# Shaping a nanobody against a Vibrio HPr domain-containing protein

The target is an HPr domain-containing protein from Vibrio.

Target sequence: MKTIDITVRAEDGLHARPAAALVKICSKMNSDIRIENGEKSCNAKSMMGVLKLGVKKGTVIRLTVDGGDEDINFTELTSKFDSLVNAL

Starting nanobody, numbered sequentially along its chain: EVQLVESGGGLVQPGGSLRLSCAASGRTFNTYFKGWYRQAPGKGRELVAGINVAGGATGYADSVKGRFTISRDNAKNTLYLQMNSLRPEDTAVYYCAFLIQLDGGDDPTFEEYWGQGTLVTVSS

Structure prediction before any mutation:
């Protein structure tokens, strides 16, 4: 299990566009992937789950990748996270 | 160009029902997600209900679960929100949004299209 804390810097937080990009990438992975915002958590493969987290600009989320090709998936996800979520 | 037009809002008493419609036109072929959002006076916009287009899975905000039902008619390119057991706190402008995938590159790119909104007022 690999875990990282990431600050969401996008002006509108983890809204529909970045949420969909993140969900689509995670859905291809054979790992269990979770996102936490304080006490709330969701399956990162669920569009409604991610949107309901209410992640706003400046929120520190916890991303967890567990099982499957864990090391490869964690590396890919963390390397792409900023461009998927915080870009434009 | 994608355009979304909401309709079906109005004034209704508590406990009443309304059905909202969102008629879509233009290139909506690669729609990934369709959703209903609302914005009450003095509040931020919140997701109410959504459909993942692939597989048809639906989801709801906790505040409306069991009372609202999202559905679609693909032949008419229309998204619906059936709102039952309405409460004063459901008063808001309701917007539909389509999230459309723009390319098939390695990293997915999405564009979000919004309607102009339809007002729902729940009041005695």

All structures, and all judgments of whether binding rises, falls or holds, are computed rather than measured.

## 1. N52D

Binder Asn52, in CDR2, only grazes target Met47. Relative to the starting design, would N52D be expected to raise or lower binding?

Result: Raise it, most likely, and this variant becomes the running best. Asp52 still grazes Met47, while binder Asp107 loses its salt bridge to target Lys80 and binder Pro108 leaves target Ala21 and Ile25. These contacts do not explain the gain.

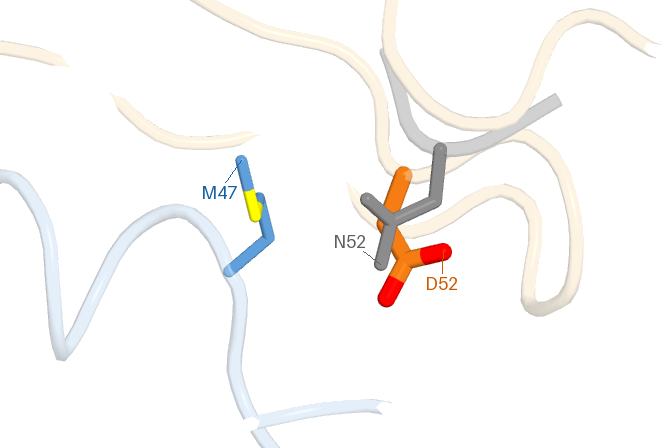
N52D beside target Met47, with the old side chain gray, the new one orange and the target blue. These views use one predicted model apiece and draw its polar contacts as dashes; the text follows the consensus of the predictions, so the two can differ.

## 2. F110E

Binder Phe110, in CDR3, rests on target Ala20 and Ala21. Does F110E weaken or strengthen the binder's grip?

Result: It weakens the predicted grip, so Phe110 stays. Glu110 forms a salt bridge with target Lys24 and new contacts appear at target His15 and Ala16, but binder Tyr60 and Asp62 release target Lys52. A carboxylate is probably a poor cover for the nonpolar alanines.

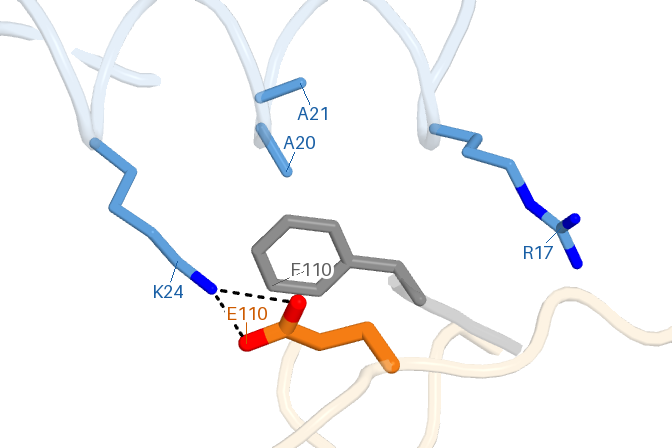
F110E with target Arg17, Ala20, Ala21 and Lys24.

## 3. D107I

Binder Asp107, in CDR3, now just brushes target Lys80. Does D107I bring about stronger binding than that of the running best?

Result: Yes, stronger binding is predicted, and D107I is carried forward. Ile107 packs against target Lys80, Ser83 and Leu84, and binder Pro108 regains target Ala21 and Ile25. A branched hydrocarbon likely suits the leucine and the lysine's aliphatic stem on this helix.

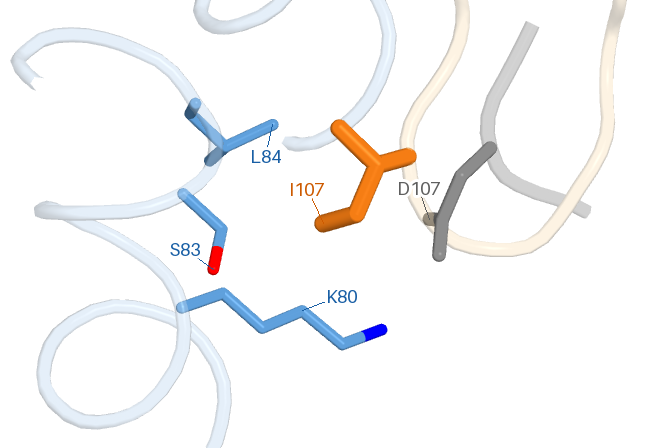
D107I with target Lys80, Ser83 and Leu84.

## 4. Y32I + I107V

Binder Tyr32, in CDR1, lies against target Ala20, Val23 and Lys24, and binder Ile107 against target Lys80, Ser83 and Leu84. What does Y32I + I107V do to the strength of the complex?

Result: It weakens the modelled complex, and neither substitution is kept. Ile32 retains only Ala20 and Val107 only Ser83, while binder Pro108 and Leu99 also lose packing. The smaller side chains probably cover too little surface, though their effects cannot be separated.

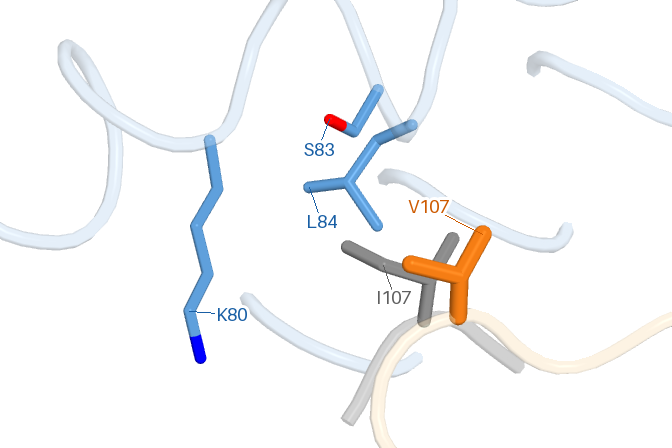
I107V with target Lys80, Ser83 and Leu84.

## 5. G59W

Binder Gly59, in CDR2, makes glancing contact with target Met48. Would G59W be expected to raise or lower binding relative to the running best?

Result: Lower it greatly, most likely, so Gly59 stays. Trp59 lies against target Met48 and Lys52, but binder Leu47 leaves Met48, and binder Tyr60 and Asp62 lose their backbone hydrogen bond and salt bridge to Lys52. The bulky indole seems to displace these framework contacts.

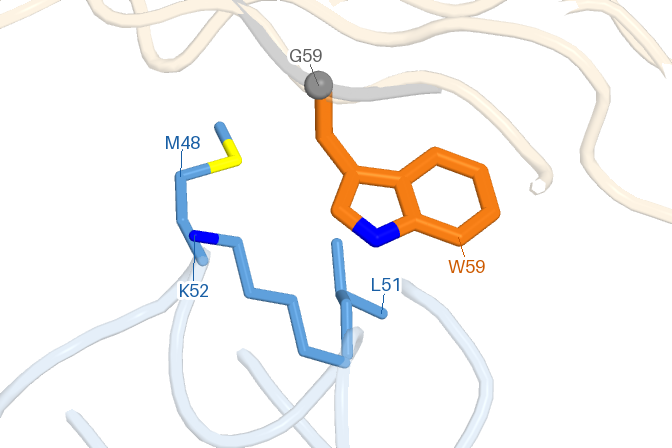
G59W with target Met48, Leu51 and Lys52, the old binder laid onto the new pose.

## 6. G50N

Binder Gly50, in CDR2, scarcely reaches target Met48. Does G50N weaken or strengthen the grip on the target?

Result: It sharply weakens the predicted grip and is dropped. Asn50 only skims target Met47 and Met48, while binder Phe33, Tyr60 and Leu99 lose contacts with target Leu51, Lys52 and Arg17, respectively. There may be no room for a side chain here.

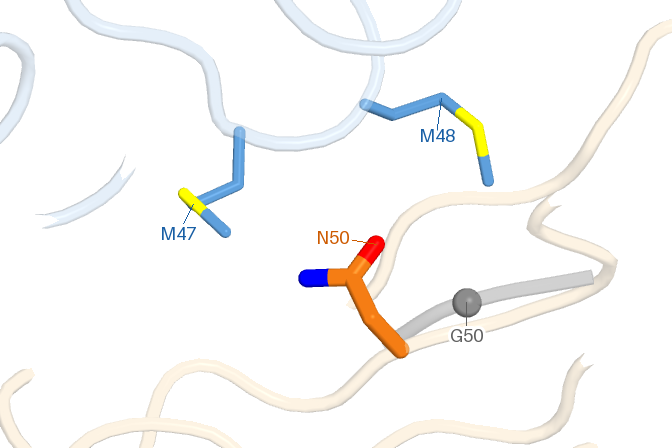
G50N with target Met47 and Met48.

## 7. I107E

Binder Ile107 sits against target Lys80, Ser83 and Leu84. Does I107E give stronger binding than the running best?

Result: No, predicted binding weakens, and Ile107 stays. Glu107 hardly meets Lys80 and Ser83, and binder Pro108 slips off target Ile25. Despite the nearby lysine, this patch appears to favor nonpolar packing over a negative charge.

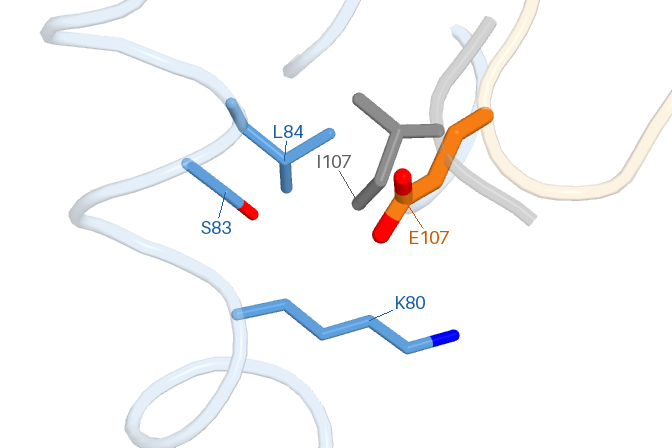
I107E with target Lys80, Ser83 and Leu84.

## 8. F110W

Binder Phe110 covers target Ala20 and Ala21. What does F110W do to the strength of the complex?

Result: It greatly weakens the modelled complex and is set aside. Trp110 keeps the alanines and adds target Lys24, but binder Ile107 loses target Lys80 and Ser83, and binder Pro108 loses Ala21. The larger ring probably unseats its CDR3 neighbors.

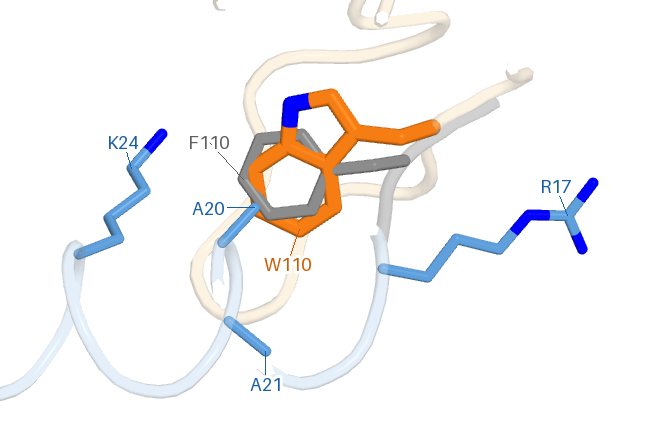
F110W with target Arg17, Ala20, Ala21 and Lys24.

## 9. F110Y

Tyrosine adds a hydroxyl to the ring that binder Phe110 lays on target Ala20 and Ala21. Would F110Y be expected to raise or lower binding?

Result: Lower it by a wide margin, most likely, so Phe110 remains. Tyr110 covers the same alanines, and binder Pro108 loses Ala21. So small a contact change hardly explains the drop; perhaps the hydroxyl is costly to bury.

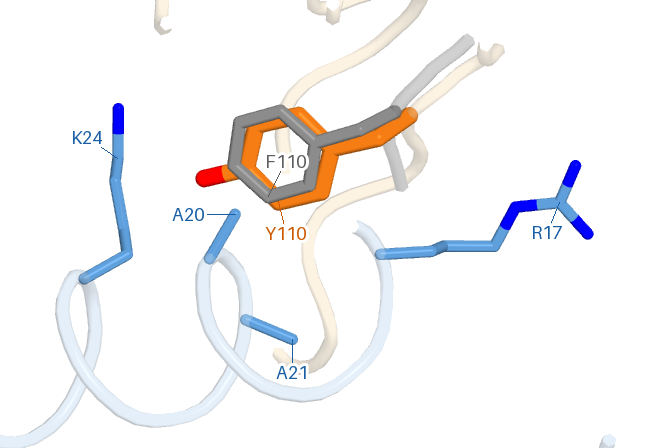
F110Y with target Arg17, Ala20, Ala21 and Lys24.

## 10. Y32K

Binder Tyr32 leans on target Ala20, Val23 and Lys24. Does Y32K weaken or strengthen the binder's grip?

Result: It weakens the computed grip, and Tyr32 stays. Lys32 finds no lasting contact with the target. A flexible, charged chain likely cannot replace a broad ring on this helix, and target Lys24 may repel it.

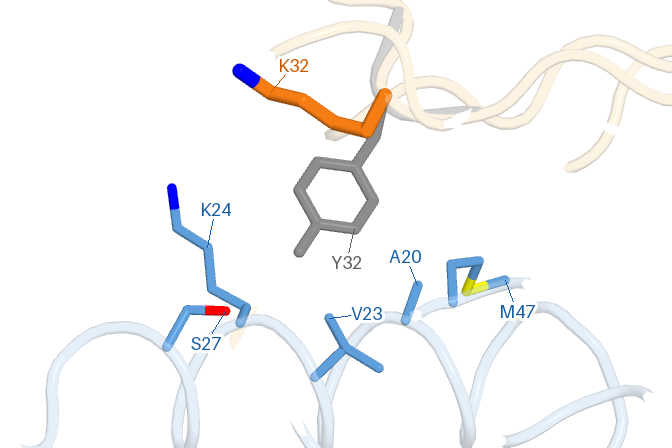
Y32K with target Ala20, Val23, Lys24, Ser27 and Met47.

## 11. D106T + I107D

In CDR3, binder Asp106 forms a salt bridge with target Lys80, while binder Ile107 covers target Lys80, Ser83 and Leu84. Does D106T + I107D bring about stronger binding?

Result: No, predicted binding weakens, and both are dropped. Thr106 has no stable contact, Asp107 takes over the salt bridge, and binder Pro108 loses target Ile25. Variant 3 suggests that giving up isoleucine contributes; the share of D106T is unknown.

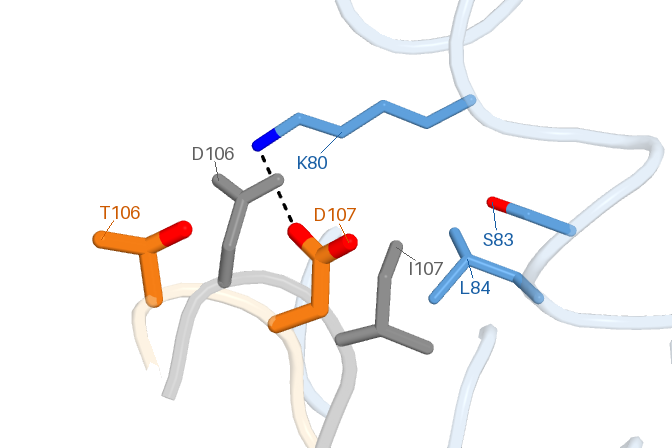
D106T + I107D with target Lys80, Ser83 and Leu84.

## 12. A54R + G55L

Binder Ala54 and Gly55, in CDR2, have no consistent contact with the target. What does A54R + G55L do to the strength of the complex?

Result: It strengthens the modelled complex, and both substitutions join the running best. Arg54 hydrogen-bonds to target Ser27, Leu55 brushes target Lys45, and binder Tyr32 gains packing against target Met47. The longer side chains plausibly extend the interface, but neither can be credited alone.

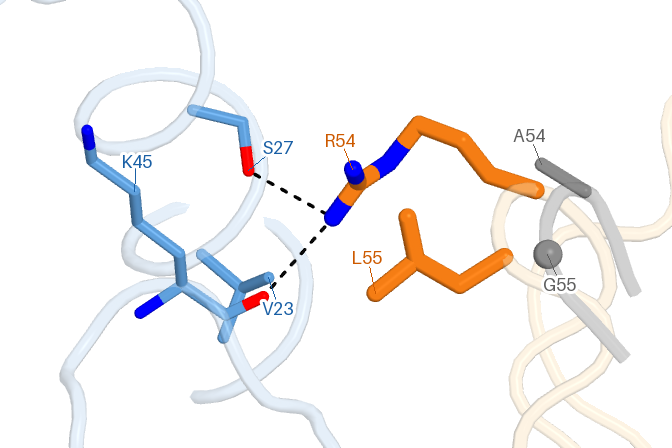
A54R + G55L with target Val23, Ser27 and Lys45.

## 13. Y32V

Binder Tyr32 now contacts target Ala20, Lys24 and Met47 and hydrogen-bonds to the Lys24 backbone. Relative to the running best, would Y32V be expected to raise or lower binding?

Result: Lower it, most likely, so Tyr32 is retained. Val32 holds no steady contact, and binder Pro108 loses target Ile25. Valine is probably too short to span this site, and it has no hydroxyl for the hydrogen bond.

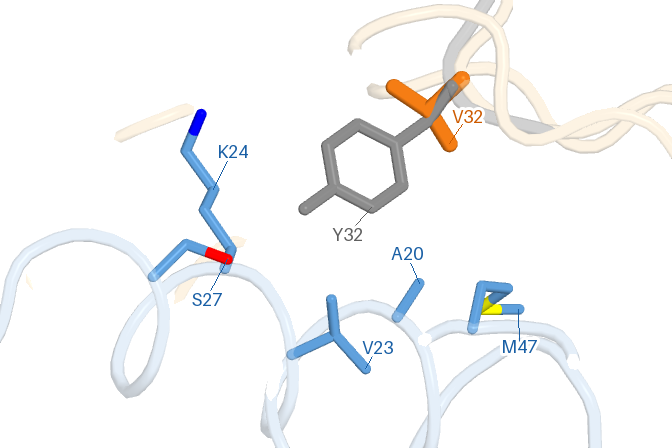
Y32V with target Ala20, Val23, Lys24, Ser27 and Met47.

## 14. F110V

Binder Phe110 still lies over target Ala20 and Ala21. Does F110V weaken or strengthen the grip on the target?

Result: It greatly weakens the predicted grip and is dropped. Val110 reaches only Ala20. Binder Asp52 and Glu112 gain contacts, but binder Tyr32, Leu99 and Gln101 lose packing against target Met47, Arg17 and Lys24, respectively. Together with the other variants here, this suggests a site closely fitted to phenylalanine.

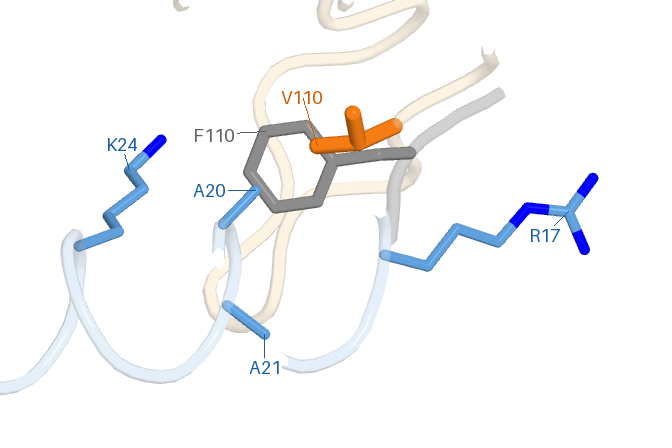
F110V with target Arg17, Ala20, Ala21 and Lys24.

## 15. L99V

Binder Leu99, in CDR3, nestles against target Ala16 and Arg17. Does L99V give stronger binding than the running best?

Result: No, computed binding weakens, and Leu99 stays. Val99 touches Ala16 alone. Binder Glu112 gains packing against Ala16 and a hydrogen bond to the Arg17 backbone, which apparently do not make up for leucine's reach.

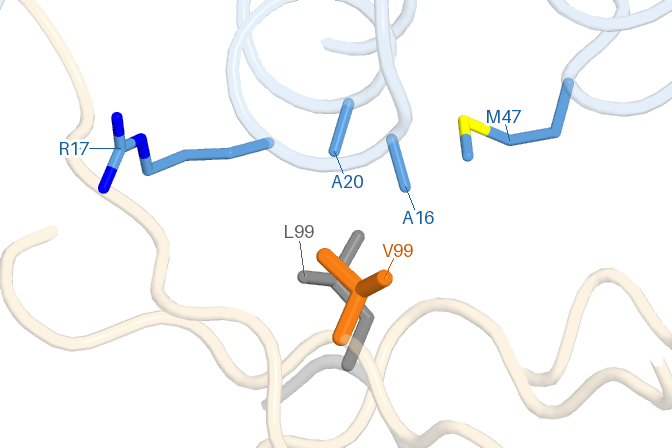
L99V with target Ala16, Arg17, Ala20 and Met47.

## 16. I107M + P108M

Binder Ile107 meets target Lys80, Ser83 and Leu84, and binder Pro108 meets target Ala21, Lys24 and Ile25. What does I107M + P108M do to the strength of the complex?

Result: It weakens the modelled complex, and neither is kept. Met107 has no stable contact, while Met108 keeps Ala21 and Lys24 and trades Ile25 for Leu84. Flexible chains may loosen a loop that isoleucine and proline hold in shape, though neither substitution is tested alone.

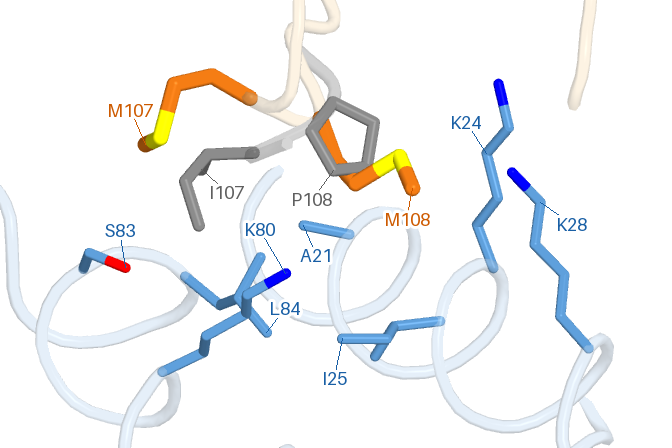
I107M + P108M with target Ala21, Lys24, Ile25, Lys28, Lys80, Ser83 and Leu84.

## 17. D52Q

Binder Asp52 lightly touches target Lys45 and Met47. Would D52Q be expected to raise or lower binding?

Result: Lower it, most likely, so Asp52 stays. Gln52 hydrogen-bonds to the backbones of Lys45 and Met47 and packs against Met47, so the contacts do not explain the loss. A short, negative side chain may be preferred near Lys45, which would also fit variant 1.

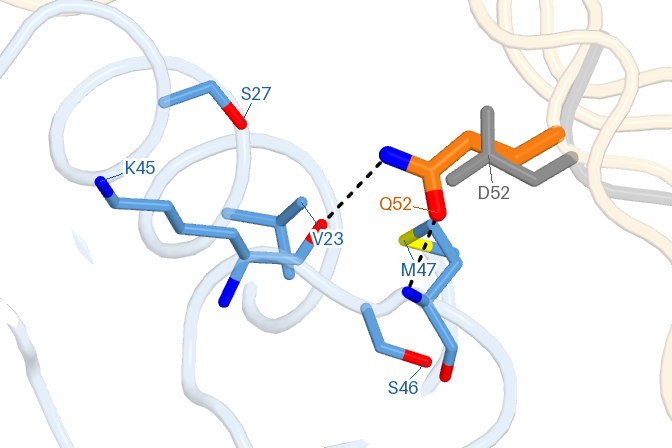
D52Q with target Val23, Ser27, Lys45, Ser46 and Met47.

## 18. D52M

Binder Asp52 sits just within reach of target Lys45 and Met47. Does D52M weaken or strengthen the binder's grip?

Result: It sharply weakens the predicted grip and is set aside. Met52 presses on target Met47 and contacts appear at target His15 and Ala16, but binder Leu47, Gln101 and Ile107 lose packing against target Met48, Lys24 and Ser83, respectively. The longer, uncharged chain may shift how the binder sits.

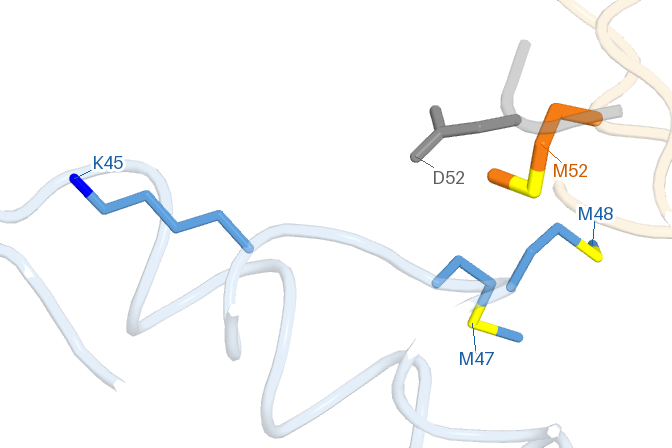
D52M with target Lys45, Met47 and Met48.

## 19. G50R

Binder Gly50 has only faint contact with target Met48. Does G50R bring about stronger binding than that of the running best?

Result: No, predicted binding is far weaker, and Gly50 stays. The variant cannot be placed reliably on the target, so its contacts are unknown. As with asparagine, crowding is a plausible cause.

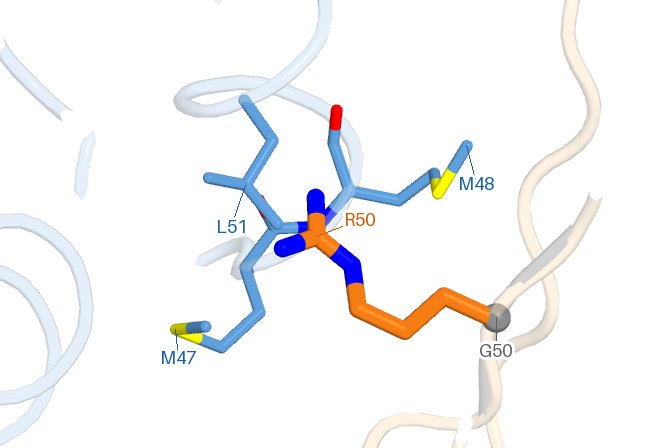
G50R with target Met47, Met48 and Leu51, the variant laid onto the earlier design's pose.

## The final design and what the target favors

The best design overall carries N52D + A54R + G55L + D107I and is predicted to bind far better than the start, with a confidently modelled interface.

Final sequence: EVQLVESGGGLVQPGGSLRLSCAASGRTFNTYFKGWYRQAPGKGRELVAGIDVRLGATGYADSVKGRFTISRDNAKNTLYLQMNSLRPEDTAVYYCAFLIQLDGGDIPTFEEYWGQGTLVTVSS

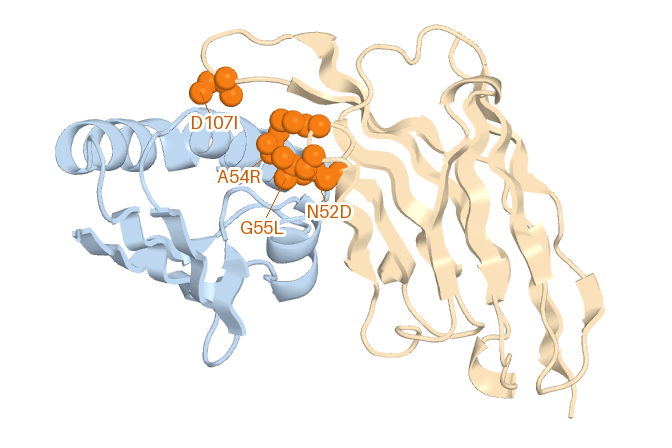
The whole final complex, with the target pale blue, the binder pale orange and the side chains that differ from the start as orange spheres.

The predictions favor closely fitted nonpolar side chains in CDR3, set against the target's helices. Binder Phe110 covers target Ala20 and Ala21, and even tyrosine or tryptophan is a costly replacement. Binder Ile107 suits target Lys80, Ser83 and Leu84 better than an acid does. Binder Pro108 rests on target Ala21, Lys24 and Ile25, and binder Leu99 has the length to reach target Arg17. In CDR1, Tyr32 supplies a broad ring and a hydrogen bond to the backbone of target Lys24, a residue that binder Gln101 also engages.

Binder Phe33 and Leu47 cover the hydrophobic patch around target Met48 and Leu51, while binder Tyr60 and Asp62 hold target Lys52, though none of these is varied directly. In CDR2, the predictions favor glycine at 50 and 59, a short acid at 52, and Arg54 with Leu55 as a pair.

They argue against adding bulk at those glycines, shortening the packing side chains, or placing charges at binder positions 32, 107 and 110. New contacts alone are a poor guide: several variants gain them while losing others, and their predicted binding falls.